# Fitting a helical minibinder to holo-[acyl-carrier-protein] synthase

How do you cover a greasy patch of protein when charged side chains crowd around it? That was the problem posed by holo-[acyl-carrier-protein] synthase from Actinomycetota, where aromatic and aliphatic groups lay among arginines and carboxylates. Burying the former is favorable, but the latter need partners when they lose their water.

The target sequence: MKVGIDLIEIARVQRVLSRHASFRERVFTDAERTYCDSRRNPAQHYAARFAGKEAIGKALGCGAEWRWREIEIAGRPKPGVRLSGWTQAWGERVGAGQIDLSMTHSRELAAAIAIVADKP

The starting 91-residue binder: LSKKVKKKIQKVVDIVVNEKDPDKKSEKIEKKLKKIYKLGDPEDVFYGLKKALDKKLAKSGKSILQSSIDKLALMGIAADLMEEHEKKLAQ

Structure prediction before any mutation:
Amino acid sequence: MKVGIDLIEIARVQRVLSRHASFRERVFTDAERTYCDSRRNPAQHYAARFAGKEAIGKALGCGAEWRWREIEIAGRPKPGVRLSGWTQAWGERVGAGQIDLSMTHSRELAAAIAIVADKP
Amino acid sequence: LSKKVKKKIQKVVDIVVNEKDPDKKSEKIEKKLKKIYKLGDPEDVFYGLKKALDKKLAKSGKSILQSSIDKLALMGIAADLMEEHEKKLAQ
Repeated sequence: MKVGIDLIEIARVQRVLSRHASFRERVFTDAERTYCDSRRNPAQHYAARFAGKEAIGKALGCGAEWRWREIEIAGRPKPGVRLSGWTQAWGERVGAGQIDLSMTHSRELAAAIAIVADKP
Repeated sequence: LSKKVKKKIQKVVDIVVNEKDPDKKSEKIEKKLKKIYKLGDPEDVFYGLKKALDKKLAKSGKSILQSSIDKLALMGIAADLMEEHEKKLAQ
């Protein structure tokens, strides 16, 4: 069992998304952008998902072989996690099983915790 | 990526983590990244930067929030420059 945690300022994510249009596309999948842009405060939801991807990447282990778009956080009411590409291959190499994610936010911060189980 | 390009990437990452002046940091990063994107595949450069930064931040002792600040600062600029170079290649 491996754990990852991340914490990030919502305003900072909002600023990066505003100033660097390509960052949004390089980090978030189409499904994630569609969901976040539909919400009353998109920045909170983008920040939560960024923190979620960071938390999952940390839980998959050091080595930095994971990519943001290859960790998709989608679904309701509790978002599921789907790995693809290089990140999925890395997960298989390190014996990653089920991934569980919890995200939350206040007005200023978004936080995420990820637990990666060992494969049976 | 070649060993030479990886060394140049590491120098950029060192600036991101160590430079205290935000304006000088952004200026130095942008100047060096423009050169680096000419030397390698843009996607490989982008994720090479991320990989190198993640490794340096893990050893840095910086807080989670400060590490996120550094990562957003670099990767925002890197994403724009990646897009800029991809458009030039498509012409």

Every structure and binding outcome here was computed, with no affinity measurement behind it. Each trial mutated the binder and was compared with the current lead, initially the starting design.

## 1. Ile69→Ser

Ile69→Ser, in helix 4, left predicted binding about the same. Isoleucine had rested against the target's Arg12; serine kept that contact and added a hydrogen bond. Perhaps the bond merely replaced one to water. The lead stayed.

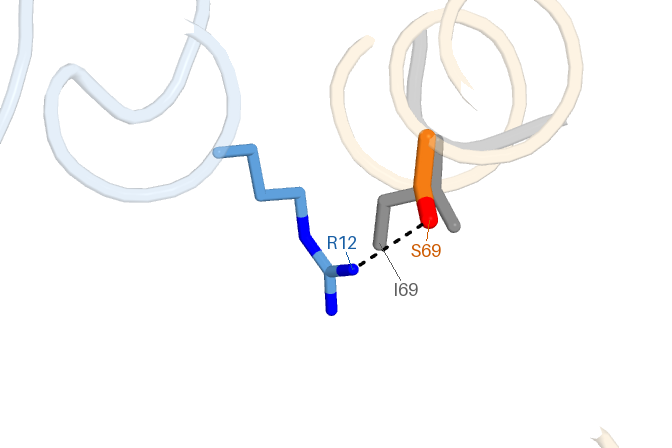
Ile69→Ser beside target Arg12, with the old side chain gray, the new one orange and the target blue. These views use one predicted model apiece and draw its polar contacts as dashes; a bond that most other predictions lack is treated as absent in the text.

## 2. Phe46→Val, Lys50→Val, Ile77→Ser, Asp80→Leu

Together, these mutations were predicted to impair binding severely, and no reliable pose emerged. In the lead, Phe46 and Lys50 on helix 3 had both touched target Trp68, while Lys50 and Asp80 supplied hydrogen bonds. Losing both reach and polar groups plausibly hurt.

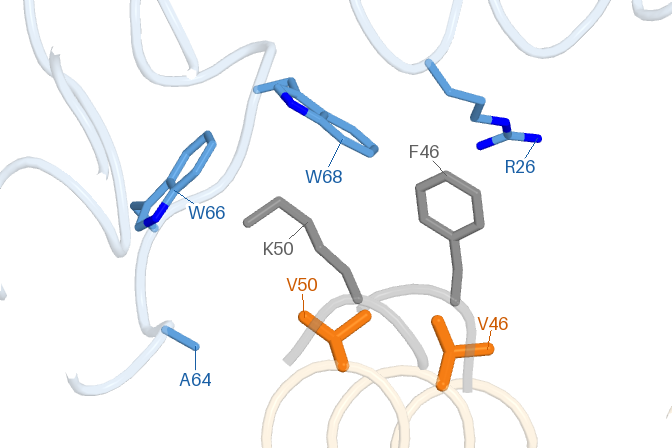
Lys50→Val and Phe46→Val, overlaid on the earlier pose, with target Arg26, Trp66 and Trp68.

## 3. Ala79→Lys

Ala79→Lys alone made a far poorer predicted binder, which could not be placed confidently. This helix 4 alanine had nestled against target Ser22, Phe23 and Arg26. Lysine was probably too long for the space, or unwelcome beside a positive arginine.

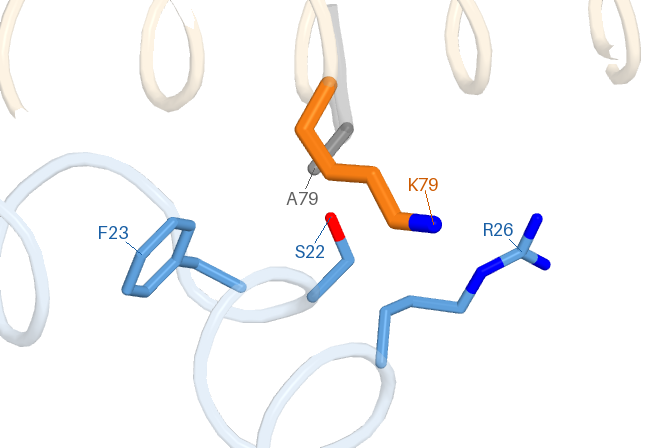
Ala79→Lys with target Ser22, Phe23 and Arg26.

## 4. Asp80→Tyr

With Asp80→Tyr, the modelled interaction held steady, and the lead stood. The ring still lay against target His20, although aspartate's hydrogen bond was gone. That bond appeared dispensable here, possibly offset by contacts shifting elsewhere.

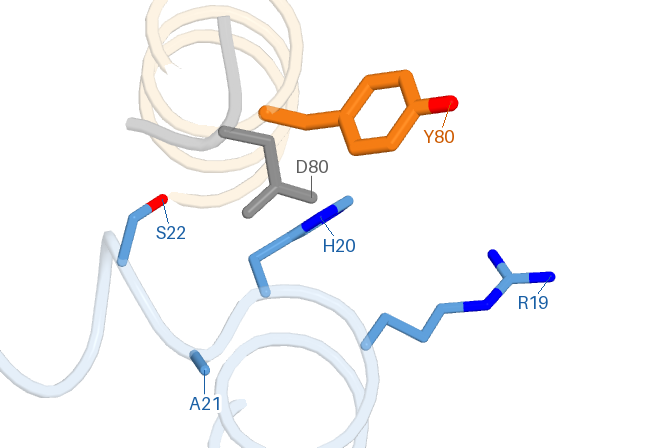
Asp80→Tyr near target Arg19, His20, Ala21 and Ser22.

## 5. Lys51→Arg, Lys71→Thr, Ala79→Met, Asp80→Ser

The modelled interaction became much weaker with this set. The binder lost two salt bridges, from Lys51 to target Glu65 and from Lys71 to target Glu54, while methionine added bulk at position 79. Serine preserved the hydrogen bond to target His20. Lost charge pairing and crowding were both plausible causes.

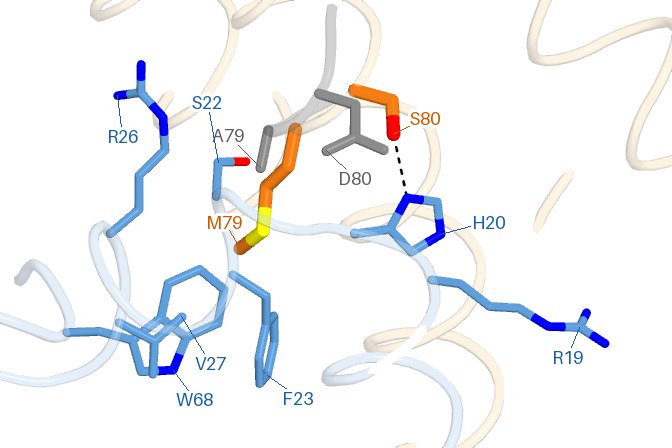
Ala79→Met and Asp80→Ser with target His20, Ser22, Phe23 and Arg26.

## 6. Gly76→Tyr

Gly76→Tyr was predicted to improve binding, and the variant became the current lead. Glycine had offered only a backbone hydrogen bond to target His20. Tyrosine reached from helix 4 to target Val16, His20 and Phe23. Covering that largely nonpolar surface probably helped, although polar contacts also rearranged elsewhere.

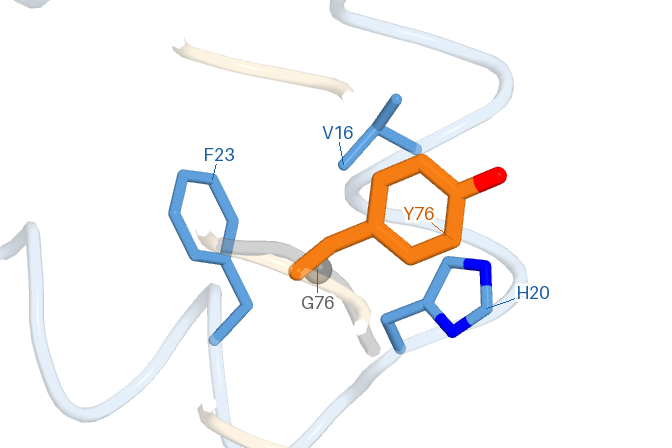
Gly76→Tyr with target Val16, His20 and Phe23.

## 7. Phe46→Asp, Lys55→Arg, Leu65→Lys, Ser68→Thr

This combination was a far poorer predicted binder, without a dependable pose. Phe46 had leaned on target Arg26 and Trp68, and Leu65 on the target strand at Leu7 and Ile8. Putting charges into two hydrophobic contacts was a likely liability, though neither was tested alone.

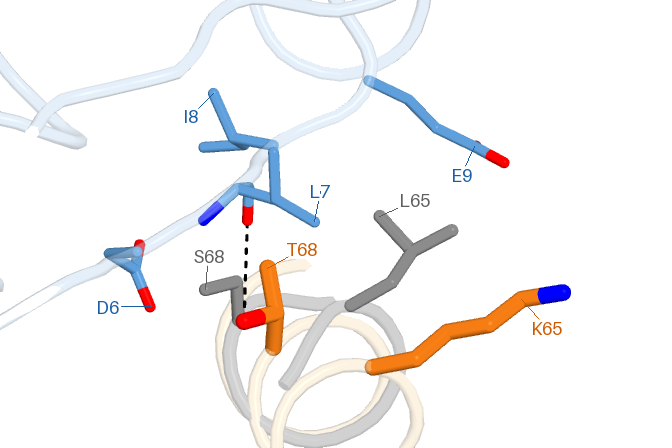
Ser68→Thr and Leu65→Lys along target Asp6, Leu7, Ile8 and Glu9.

## 8. Asp21→Glu

Asp21→Glu made no appreciable difference to predicted binding and was not kept. Neither acid made lasting contact with the target from this binder loop.

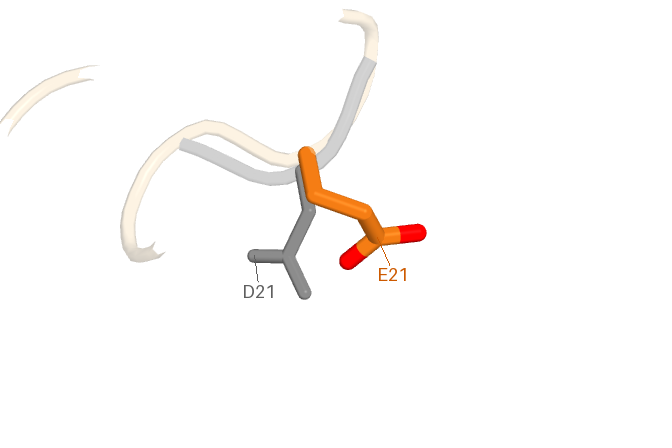
Asp21→Glu, with no target residue near enough to draw.

## 9. Glu43→Lys, Phe46→Ile, Lys71→Met, Asp80→Asn

These mutations were predicted to impair binding greatly, leaving the pose uncertain. In the lead, Glu43 had paired with target Arg26, and Lys71 with target Glu54. Reversing one charge and erasing the other may have compounded the loss of Phe46's ring.

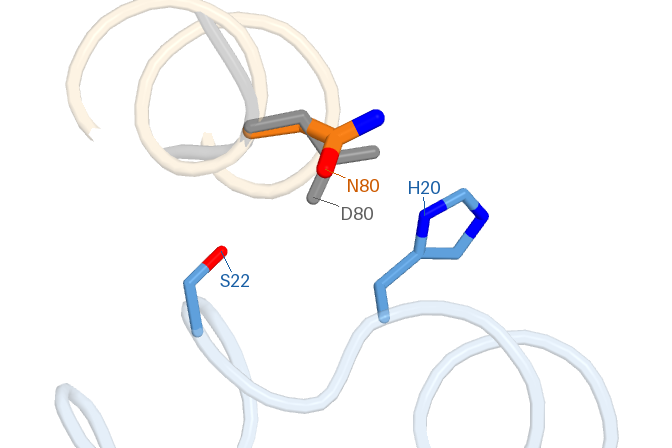
Asp80→Asn, overlaid on the earlier pose, beside target His20 and Ser22.

## 10. Lys51→Ser, Asp54→Tyr, Ser68→Asn, Tyr76→Gly

The modelled interaction got stronger, and all four mutations were carried forward.

Consider binder position 54, on helix 3. Its aspartate had sat near another negative charge, the target's Glu54. Tyrosine instead hydrogen-bonded to that glutamate and settled against target Ala64, Trp66 and Trp68. Meanwhile, binder Ser51 formed a hydrogen bond to target Glu65, and binder Asn68 preserved the bonds to target Asp6 and the Leu7 backbone.

Restoring Gly76 gave up the ring contacts from trial 6. Exchanging repulsion for packing at position 54 offered an attractive explanation for the net gain, but no mutation was isolated.

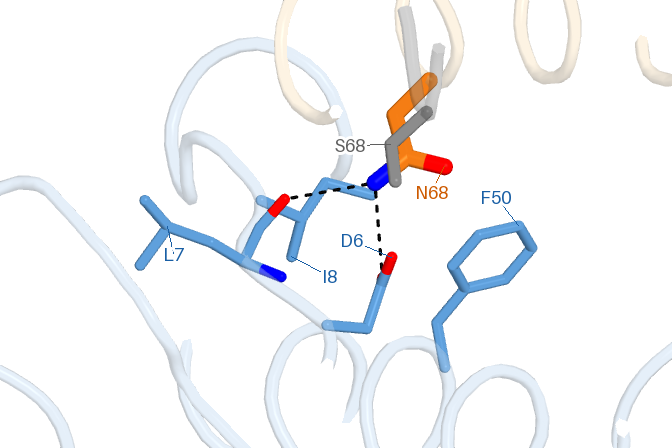
Ser68→Asn with target Asp6, Leu7, Ile8 and Phe50.

## 11. Phe46→Tyr

Phe46→Tyr gave a comparable predicted binder, so phenylalanine stayed. Either ring lay against target Arg26 and Trp68, suggesting that the hydroxyl added little.

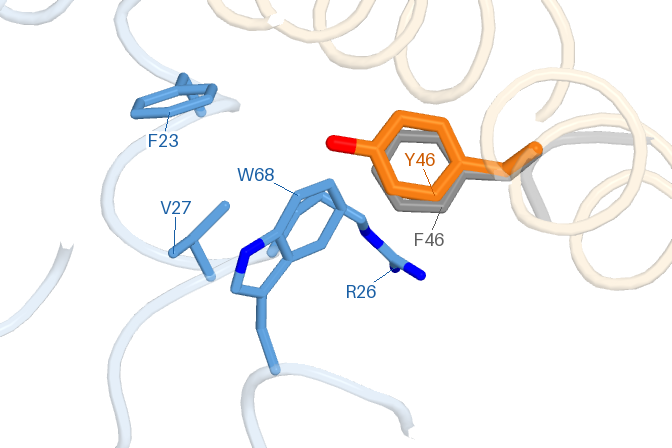
Phe46→Tyr with target Phe23, Arg26, Val27 and Trp68.

## 12. Tyr47→Arg, Ile64→Val, Leu65→Met, Leu72→Tyr

Here the modelled interaction weakened sharply. The new arginine faced a like charge, target Arg67, and the shorter valine only grazed target Asp6 and Leu7. Leu72 had occupied a broad hydrophobic patch; tyrosine lost its contacts with target Ile8 and Phe23. Repulsion and poorer fit may both have contributed.

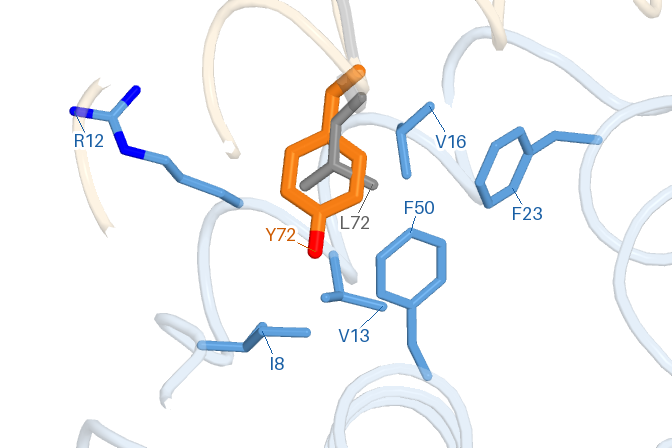
Leu72→Tyr among target Ile8, Arg12, Val13, Val16, Phe23 and Phe50.

## 13. Tyr47→Arg, Leu65→Pro, Ala79→Val, Glu86→Ala

This set was predicted to impair binding. Binder Arg47 approached two target arginines, Arg26 and Arg67. Proline, often awkward in helices, lost contact with target Ile8, and removing Glu86 cost a salt bridge to target Arg26. Valine retained alanine's partners, leaving its role unclear.

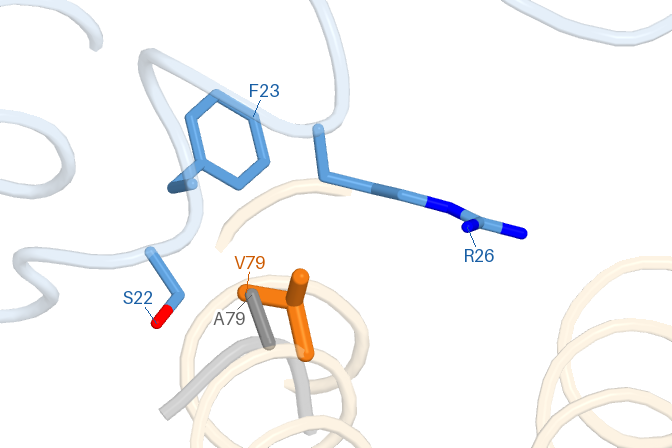
Ala79→Val with target Ser22, Phe23 and Arg26.

## 14. Tyr47→Leu, Leu72→Tyr, Ala79→Val, Glu83→Pro

A much poorer predicted binder resulted from these mutations. Leu47 failed to reach target Trp68, while Pro83 removed a salt bridge to target Arg26 and may have strained helix 4. Tyr72 and Val79 kept their predecessors' partners, so the contacts did not reveal whether their bulk mattered.

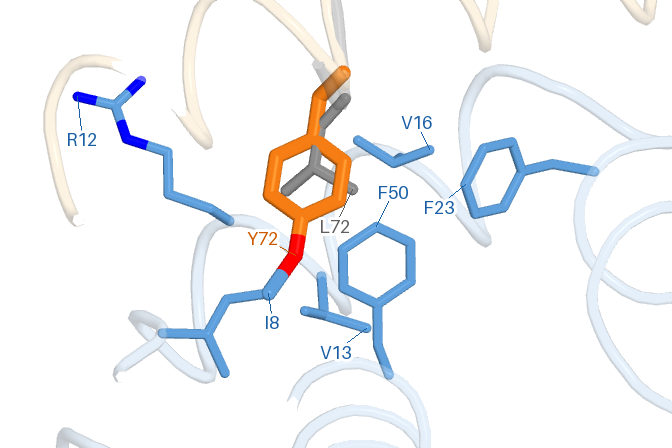
Leu72→Tyr with target Ile8, Val13, Val16, Phe23 and Phe50.

## 15. Tyr47→Gln, Lys50→Gly, Ser51→Lys, Ile69→Gln

The modelled interaction got weaker with this group. Lys50 had hydrogen-bonded to the target backbone at Ala64 and Trp66 while lying against Trp66 and Trp68. Glycine scarcely touched that loop, and Gln47 made only glancing contacts. Lys51's salt bridge to target Glu65 apparently could not compensate.

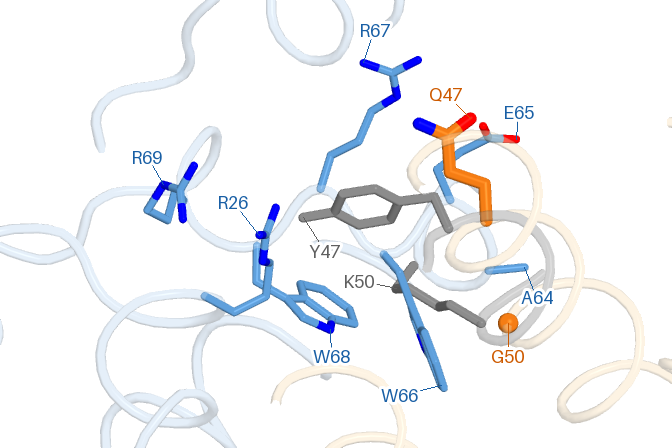
Tyr47→Gln and Lys50→Gly near target Ala64, Glu65, Trp66, Arg67 and Trp68.

## 16. Ala79→Ser

Ala79→Ser left predicted binding essentially level and was not adopted. Serine touched the same target residues, Ser22, Phe23 and Arg26. Set beside trial 3, this suggested room for a small polar group but not a long cation.

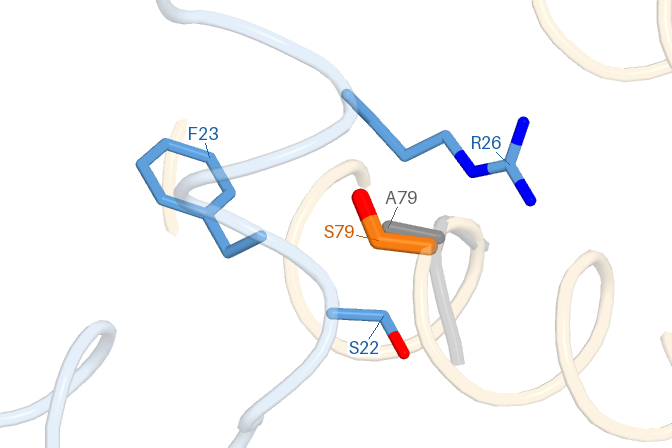
Ala79→Ser with target Ser22, Phe23 and Arg26.

## 17. Lys38→Ala, Tyr54→Asp, Ala79→Ser, Glu83→Asp

This variant was a poorer predicted binder. Binder position 38 had no stable target contact, Ser79 had been neutral alone, and Asp83 still paired with target Arg26. Suspicion therefore fell on Asp54, which again faced target Glu54 and lacked tyrosine's tryptophan contacts. That agreed with trial 10, without proving the point.

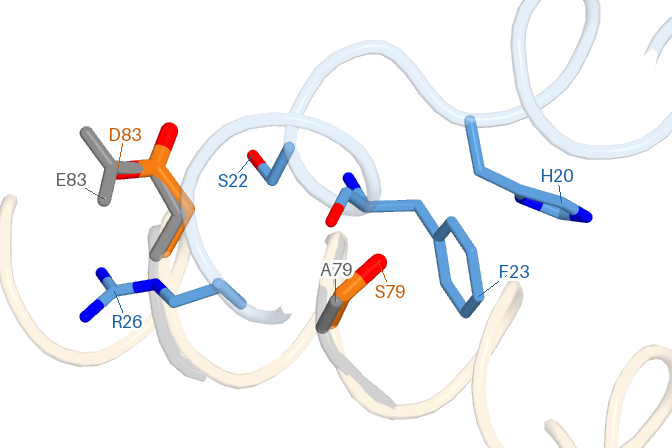
Ala79→Ser and Glu83→Asp with target His20, Ser22, Phe23 and Arg26.

## 18. Glu43→Gln, Tyr47→Phe, Leu65→Ala, Lys71→Glu

Jointly, these mutations were predicted to impair binding severely. Salt bridges from Glu43 to target Arg67 and from Lys71 to target Glu54 vanished, as did Leu65's packing against target Leu7 and Ile8. Binder Ile64 also changed partners, suggesting that helix 4 had shifted.

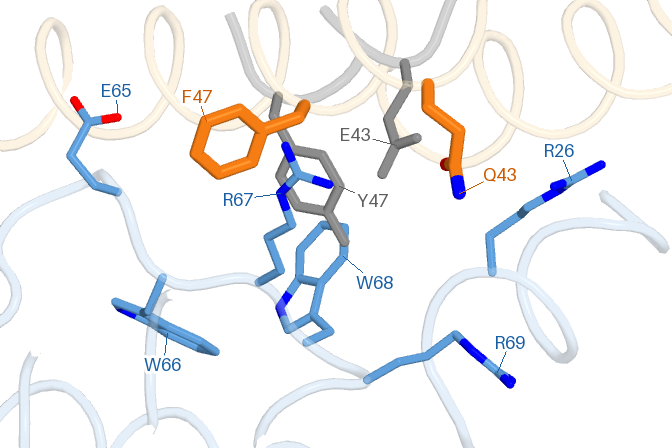
Tyr47→Phe and Glu43→Gln near target Arg26, Glu65, Arg67 and Trp68.

## What the target asked of a binder

The best predicted binder came from trial 10. It differed from the start by Lys51→Ser, Asp54→Tyr and Ser68→Asn.

Its sequence: LSKKVKKKIQKVVDIVVNEKDPDKKSEKIEKKLKKIYKLGDPEDVFYGLKSALYKKLAKSGKSILQSNIDKLALMGIAADLMEEHEKKLAQ

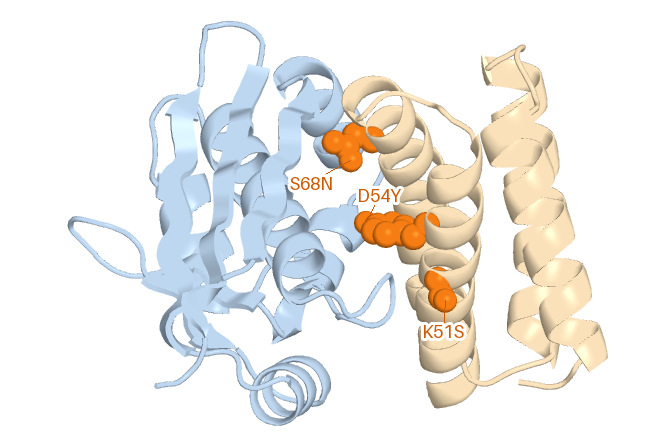
The final complex, with the target pale blue, the binder pale orange and side chains changed from the start as orange spheres.

On helix 4, the predictions favored aliphatic side chains at 64 and 65 against the target strand, leucine at 72 in the hydrophobic patch, and a compact hydrogen-bonding residue at 68. Position 79 suited alanine or serine. Tyrosine at 76 improved predicted binding alone, but was never combined with Tyr54.

On helix 3, they favored aromatic rings at 46, 47 and 54 around target Trp68, with Lys50 and Ser51 bonding to the neighboring target loop. Charges were best matched: binder Lys71 with target Glu54, and binder glutamates 43, 83 and 86 with target arginines.

The predictions disfavored lysine at 79, and also designs carrying arginine at 47, acids at 54 or 71, charges in hydrophobic contacts, or prolines in helix 4. Only the warning about Lys79 rested on a single mutation; the others were inferred from combinations.